The surface covered by this nanobody lies on a nucleoside-diphosphate sugar epimerase from Thalassospira. It spans a glycine-rich loop near the N-terminus, neighboring polar and charged residues, and a leucine-rich patch where a short loop joins two helices.

Target sequence: MTILITGATGQLGSLVVKHLLDRIPANDIAVSVRGPEKAADLSAKGIDTALIISAEDDNAKRIAQHRTAVDAAKASGVKHIVYTSIIDPKADADFTYSAIHLDTENYIRESGLAYTLLRNSFYADLLLAGVPHALETGDFGAPAGDAKITYIPRNDLAEAAATVLANPADHINKTYDLTGTKGVTHDEIASYIANATGKPVKFVDLPAEVHTGILSGLGLPGHLIEALAGLYVGAKKGDYETVSSDFETLVGRKPQSVEDFVAKALK

Starting nanobody: EVQLVESGGGLVQTGDSLRLSCAASGSISDPLYVAWFRQAPGKQRELVARVLSDGDTEYADFAKVRFTISRDTAKQTVYLQMSSLRPEDTAVYYCAVLEDLIMYWGQGTQVTVSS

Numbering is sequential along each chain, not by an antibody scheme. All structures and effects here are computed predictions; binding has not been measured.

Initially, the binder's CDR1 reaches target T9, Q11 and R34, while its CDR3 lies against target Q11, E56 and Y123 to L126. Binder Y33, F37, L47, R50 and L52 cover the target's L218 to P221 stretch. Each step is compared with the parent sequence, the best design up to that point.

## Step 1: position 33

Q: What does Y33R do in CDR1?

A: It ranks far lower. Binder Y33 rests against target L218, G219 and L220 and hydrogen-bonds to the L218 backbone. Arginine instead reaches target E56 and bonds to its backbone. The pose shifts, and binder D30 loses its salt bridge to target R34. A charged side chain seems poorly suited to the largely nonpolar patch.

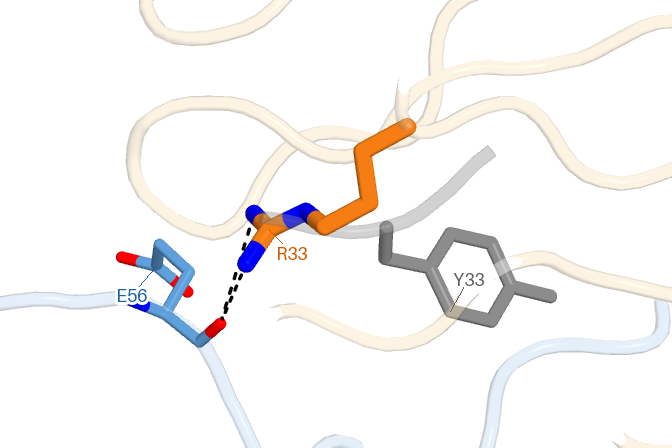
Y33R near target E56, with the old binder laid onto the new pose, the old side chain gray, the new one orange and target residues blue. The close-ups each come from a single predicted structure, whose polar contacts are dashed; the text goes by what most predictions agree on, which may be fewer bonds.

## Step 2: positions 50 and 100

Q: How does R50K+D100E fare?

A: The predicted effect is strongly negative. In CDR2, lysine keeps arginine's hydrogen bond to the target G219 backbone but loses the close fit against that residue. In CDR3, E100 trades contact with target Y123 for bonds to the target Q11 and L12 backbone, while CDR1 loses contacts with T9 and Q11. This step cannot separate the two replacements.

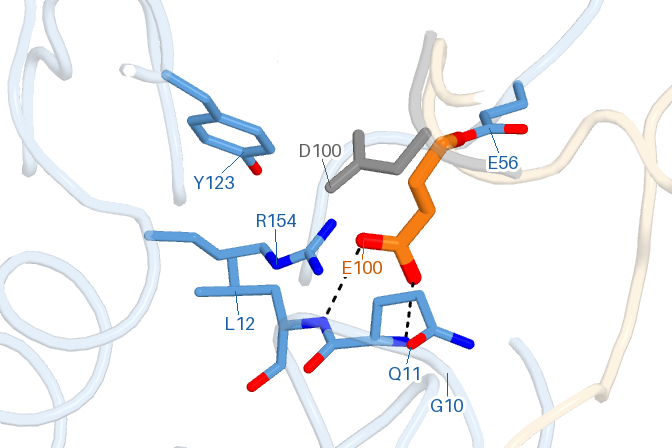
D100E with target Q11, L12, E56 and Y123.

## Step 3: position 33

Q: What happens with Y33Q?

A: Predicted binding is greatly reduced. Glutamine meets target P221 in place of L218 to L220. Binder F37 and L47 also lose target L218, and binder R50 loses its bond to G219. A polar amide apparently cannot hold this cluster together as the tyrosine ring does.

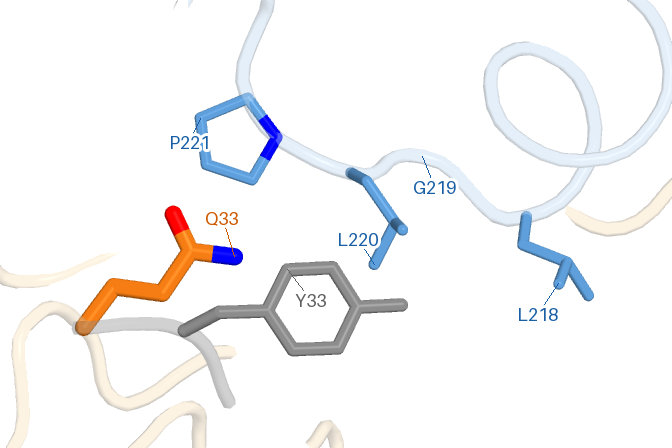
Y33Q beside target L218 to P221.

## Step 4: position 33

Q: And Y33W?

A: This design ranks far lower, and it cannot be placed reliably on the target, so there are no new contacts to read. Tryptophan remains aromatic, but its larger, rigid ring system may not fit where tyrosine meets target L218 to L220.

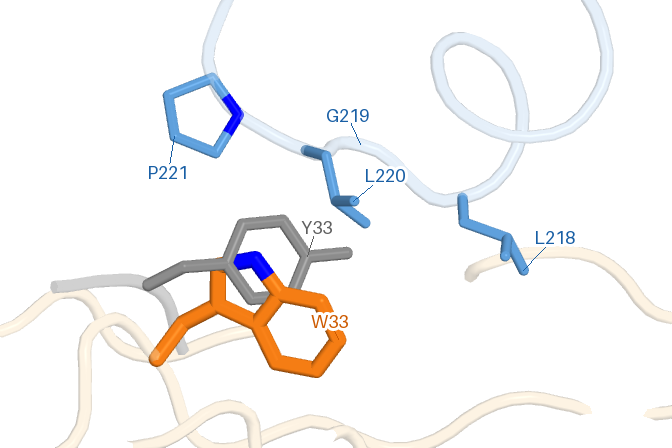
Y33W with target L218 to P221.

## Step 5: positions 30, 32 and 102

Q: What comes of D30N+L32D+I102E?

A: A large negative effect is predicted. Binder N30 gives up the salt bridge to target R34, and D32 exchanges leucine's contact with target P221 for a place near the like-charged D57. Binder E102 still lies against target D125 and L126 and gains a salt bridge to R154, but brings its charge close to D125. Repulsion is a plausible cause, though no replacement is isolated.

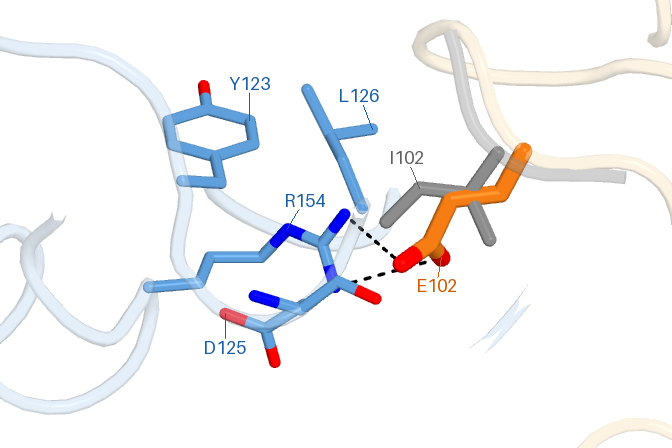
I102E with target D125, L126 and R154.

## Step 6: positions 28, 33 and 58

Q: Where does I28N+Y33I+E58D rank?

A: Far lower, with no dependable binding arrangement. In the parent sequence, I28 makes a main-chain bond to target T9, Y33 covers L218 to L220, and E58 in CDR2 only grazes G219. Short, branched isoleucine may fit position 33 poorly, but the other replacements could contribute.

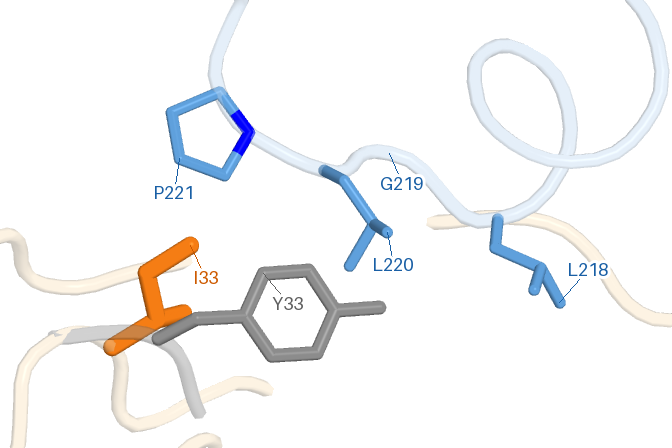
Y33I with target L218 to P221.

## Step 7: position 100

Q: What is the effect of D100N?

A: Predicted binding is reduced. Asparagine keeps the main-chain bond to target E56 and still touches Y123, but loses the hydrogen bond to that tyrosine. Removing the like charge beside E56 might be expected to help; the result suggests that a carboxylate's polar interactions here outweigh the repulsion.

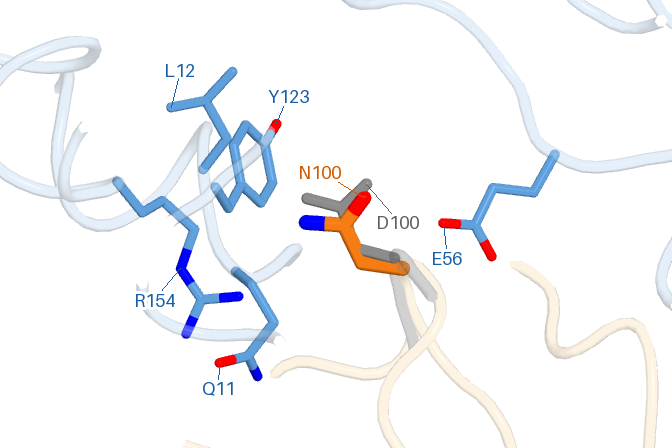
D100N with target E56, Y123 and R154.

## Step 8: positions 58 and 102

Q: How does E58I+I102L compare?

A: It ranks higher and becomes the parent sequence. Binder position 58 goes from brushing target G219 to having no consistent partner. L102 lies against target D125 and L126 just as isoleucine does, and binder L32 gains contact with target E56. These small differences do not clearly explain the gain, and neither replacement can be credited alone.

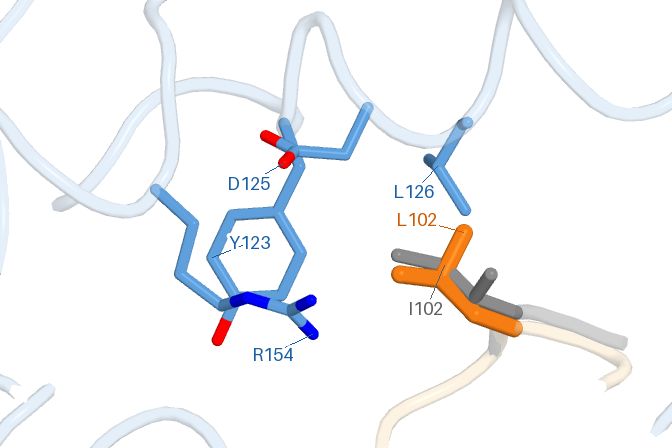
I102L with target Y123, D125, L126 and R154.

## Step 9: positions 33 and 50

Q: What does Y33W+R50T do?

A: The predicted effect is strongly negative, and the binder's placement is uncertain. Both original residues contact the target around G219, and threonine is probably too short to reach as arginine does. However, Y33W alone has a similar effect in step 4, so this says little about R50T.

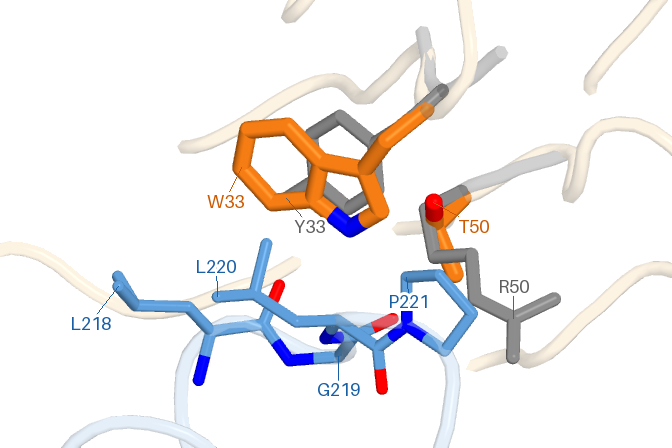
Y33W+R50T, laid onto the earlier design's pose, with target L218 to P221.

## Step 10: position 100

Q: What about D100E on its own?

A: Predicted binding is essentially unchanged, and the parent sequence stays. In this parent, D100 hydrogen-bonds to target Y123 and forms a salt bridge with R154. The longer glutamate gives up both and bonds to the backbone of target Q11 and L12, whose exposed amides can suit a carboxylate. The exchange appears even. This points toward R50K, or the combination, as the difficulty in step 2, although the parent differs.

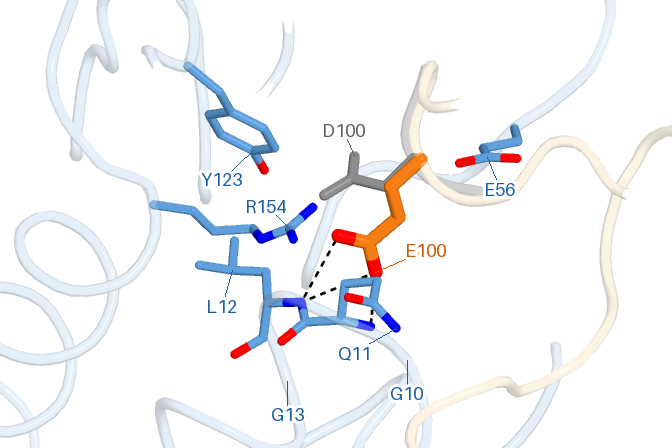
D100E with target Q11, L12, Y123 and R154.

## Step 11: position 33

Q: How does Y33M fare?

A: Predicted binding is improved, and the replacement is carried forward. Methionine stays against target G219 and L220 but loses L218, including the hydrogen bond, which is evidently dispensable. Binder S29 gains contact with target T9 as I28 loses its bond there. A flexible, unbranched, nonpolar chain may settle into this patch better than the polar, bulky or branched alternatives tried.

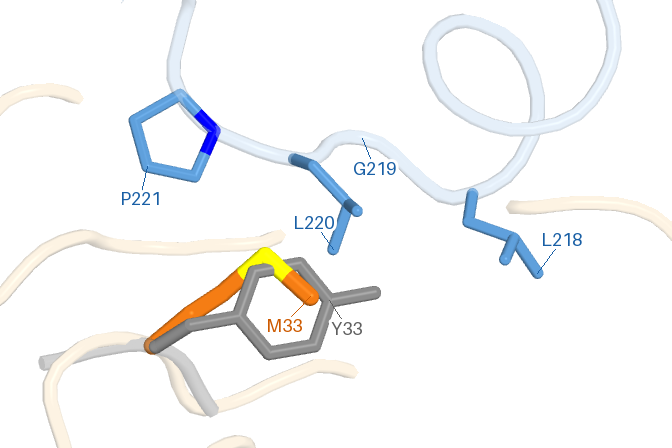
Y33M against target L218 to P221.

## Step 12: positions 50 and 53

Q: What follows from R50H+S53T in CDR2?

A: The design ranks far lower. Histidine preserves both the contact and the hydrogen bond with target G219, while T53, like serine, only skims the target near D57. Elsewhere, binder M33 loses target G219 and binder L101 loses its bond to E56, though CDR1 gains contacts. The edited sites themselves offer little explanation for so large a drop.

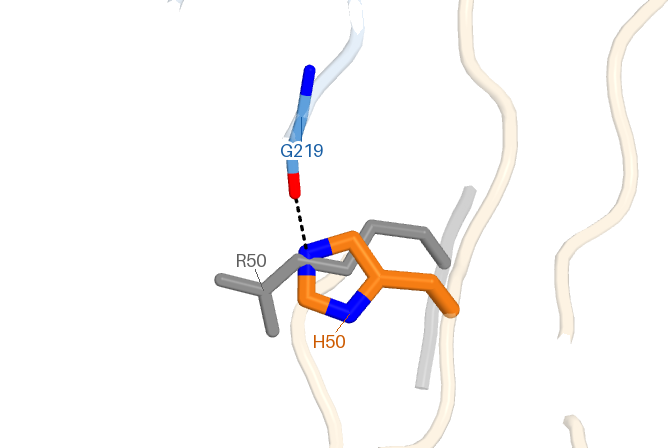
R50H beside target G219.

## Step 13: positions 32 and 100

Q: What is predicted for L32G+D100I?

A: Predicted binding is sharply reduced. Glycine removes the side chain that meets target P221. Binder I100 keeps the main-chain bond to target E56 and touches Y123, but cannot form aspartate's hydrogen bond to Y123 or salt bridge to R154. Either loss could matter, and glycine may also loosen CDR1.

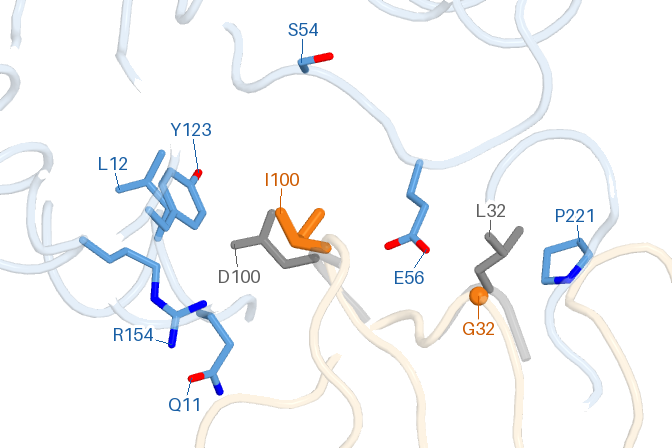
D100I and L32G with target E56, Y123, R154 and P221.

## Step 14: positions 99, 100 and 104

Q: How does E99G+D100Y+Y104K perform in CDR3?

A: Its predicted effect is large and negative. Binder position 99 makes only glancing contact before and after. Y100 lies against target G10, Q11 and E56 but loses the links to Y123 and R154, and K104 gives up tyrosine's hydrogen bond and close contact with target Q11. Lost polar anchoring is a likely reason, though the replacements cannot be disentangled.

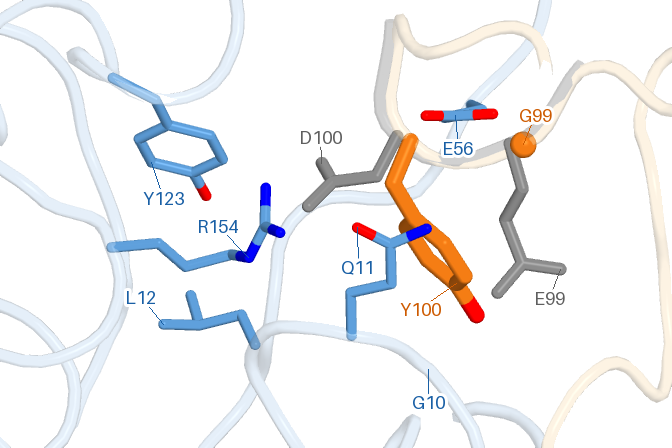
D100Y and E99G with target G10, Q11, E56, Y123 and R154.

## Step 15: positions 28, 30 and 100

Q: Where does I28K+D30N+D100E rank?

A: Higher, and these replacements are kept. Where binder I28 only brushes target T9 and Q11, K28 lies against G10 and forms a salt bridge with E56. N30 loses the bridge to target R34, and E100 again bonds to the target Q11 and L12 backbone. Lysine may offset the negative charge of target E56 and binder E100 lying close together, but it is never tested alone.

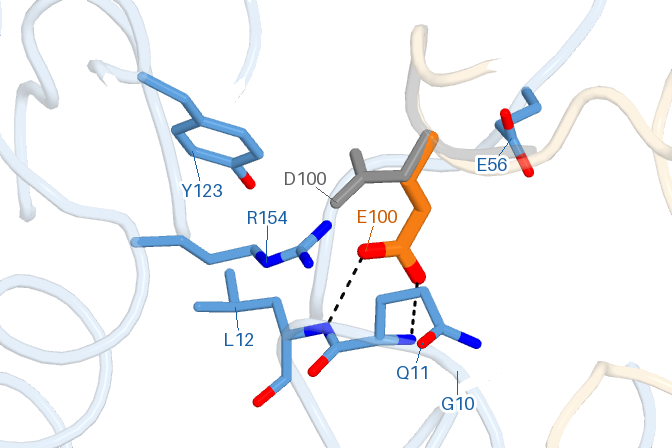
D100E with target G10, Q11, L12 and E56.

## The resulting design

The best design overall carries I28K+D30N+Y33M+E58I+D100E+I102L. It ranks far higher than the start, and its interface is predicted with confidence.

Final nanobody: EVQLVESGGGLVQTGDSLRLSCAASGSKSNPLMVAWFRQAPGKQRELVARVLSDGDTIYADFAKVRFTISRDTAKQTVYLQMSSLRPEDTAVYYCAVLEELLMYWGQGTQVTVSS

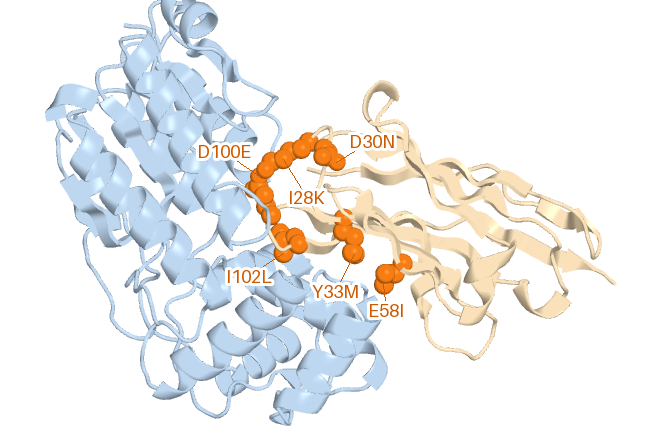
The whole final complex, with the target pale blue, the binder pale orange and side chains that differ from the start as orange spheres.

## What this target wants

Over target L218 to L224, the predictions favor a nonpolar cover from binder L32, M33, F37, L52 and L98, with R50 bonding to the target G219 backbone. Position 33 has the clearest evidence: methionine does best, tyrosine is workable, and arginine, glutamine and tryptophan fare badly.

Around target G10, Q11 and E56, they favor polar partners. Binder position 100 suits an acid, with aspartate and glutamate about equal and asparagine poorer. The best design adds K28 opposite target E56 and bonds to target Q11 through G26 and E99, while Y104 rests against Q11 and bonds to R154. Binder L101 and L102 supply nonpolar contact with target L126. The salt bridge to target R34 appears expendable.

The predictions argue against polar or oversized replacements at binder position 33 and against removing the charge at 100. Replacing L32, R50 or Y104, or placing acids near target D57 and D125, also looks unfavorable, though that evidence comes only from combined replacements.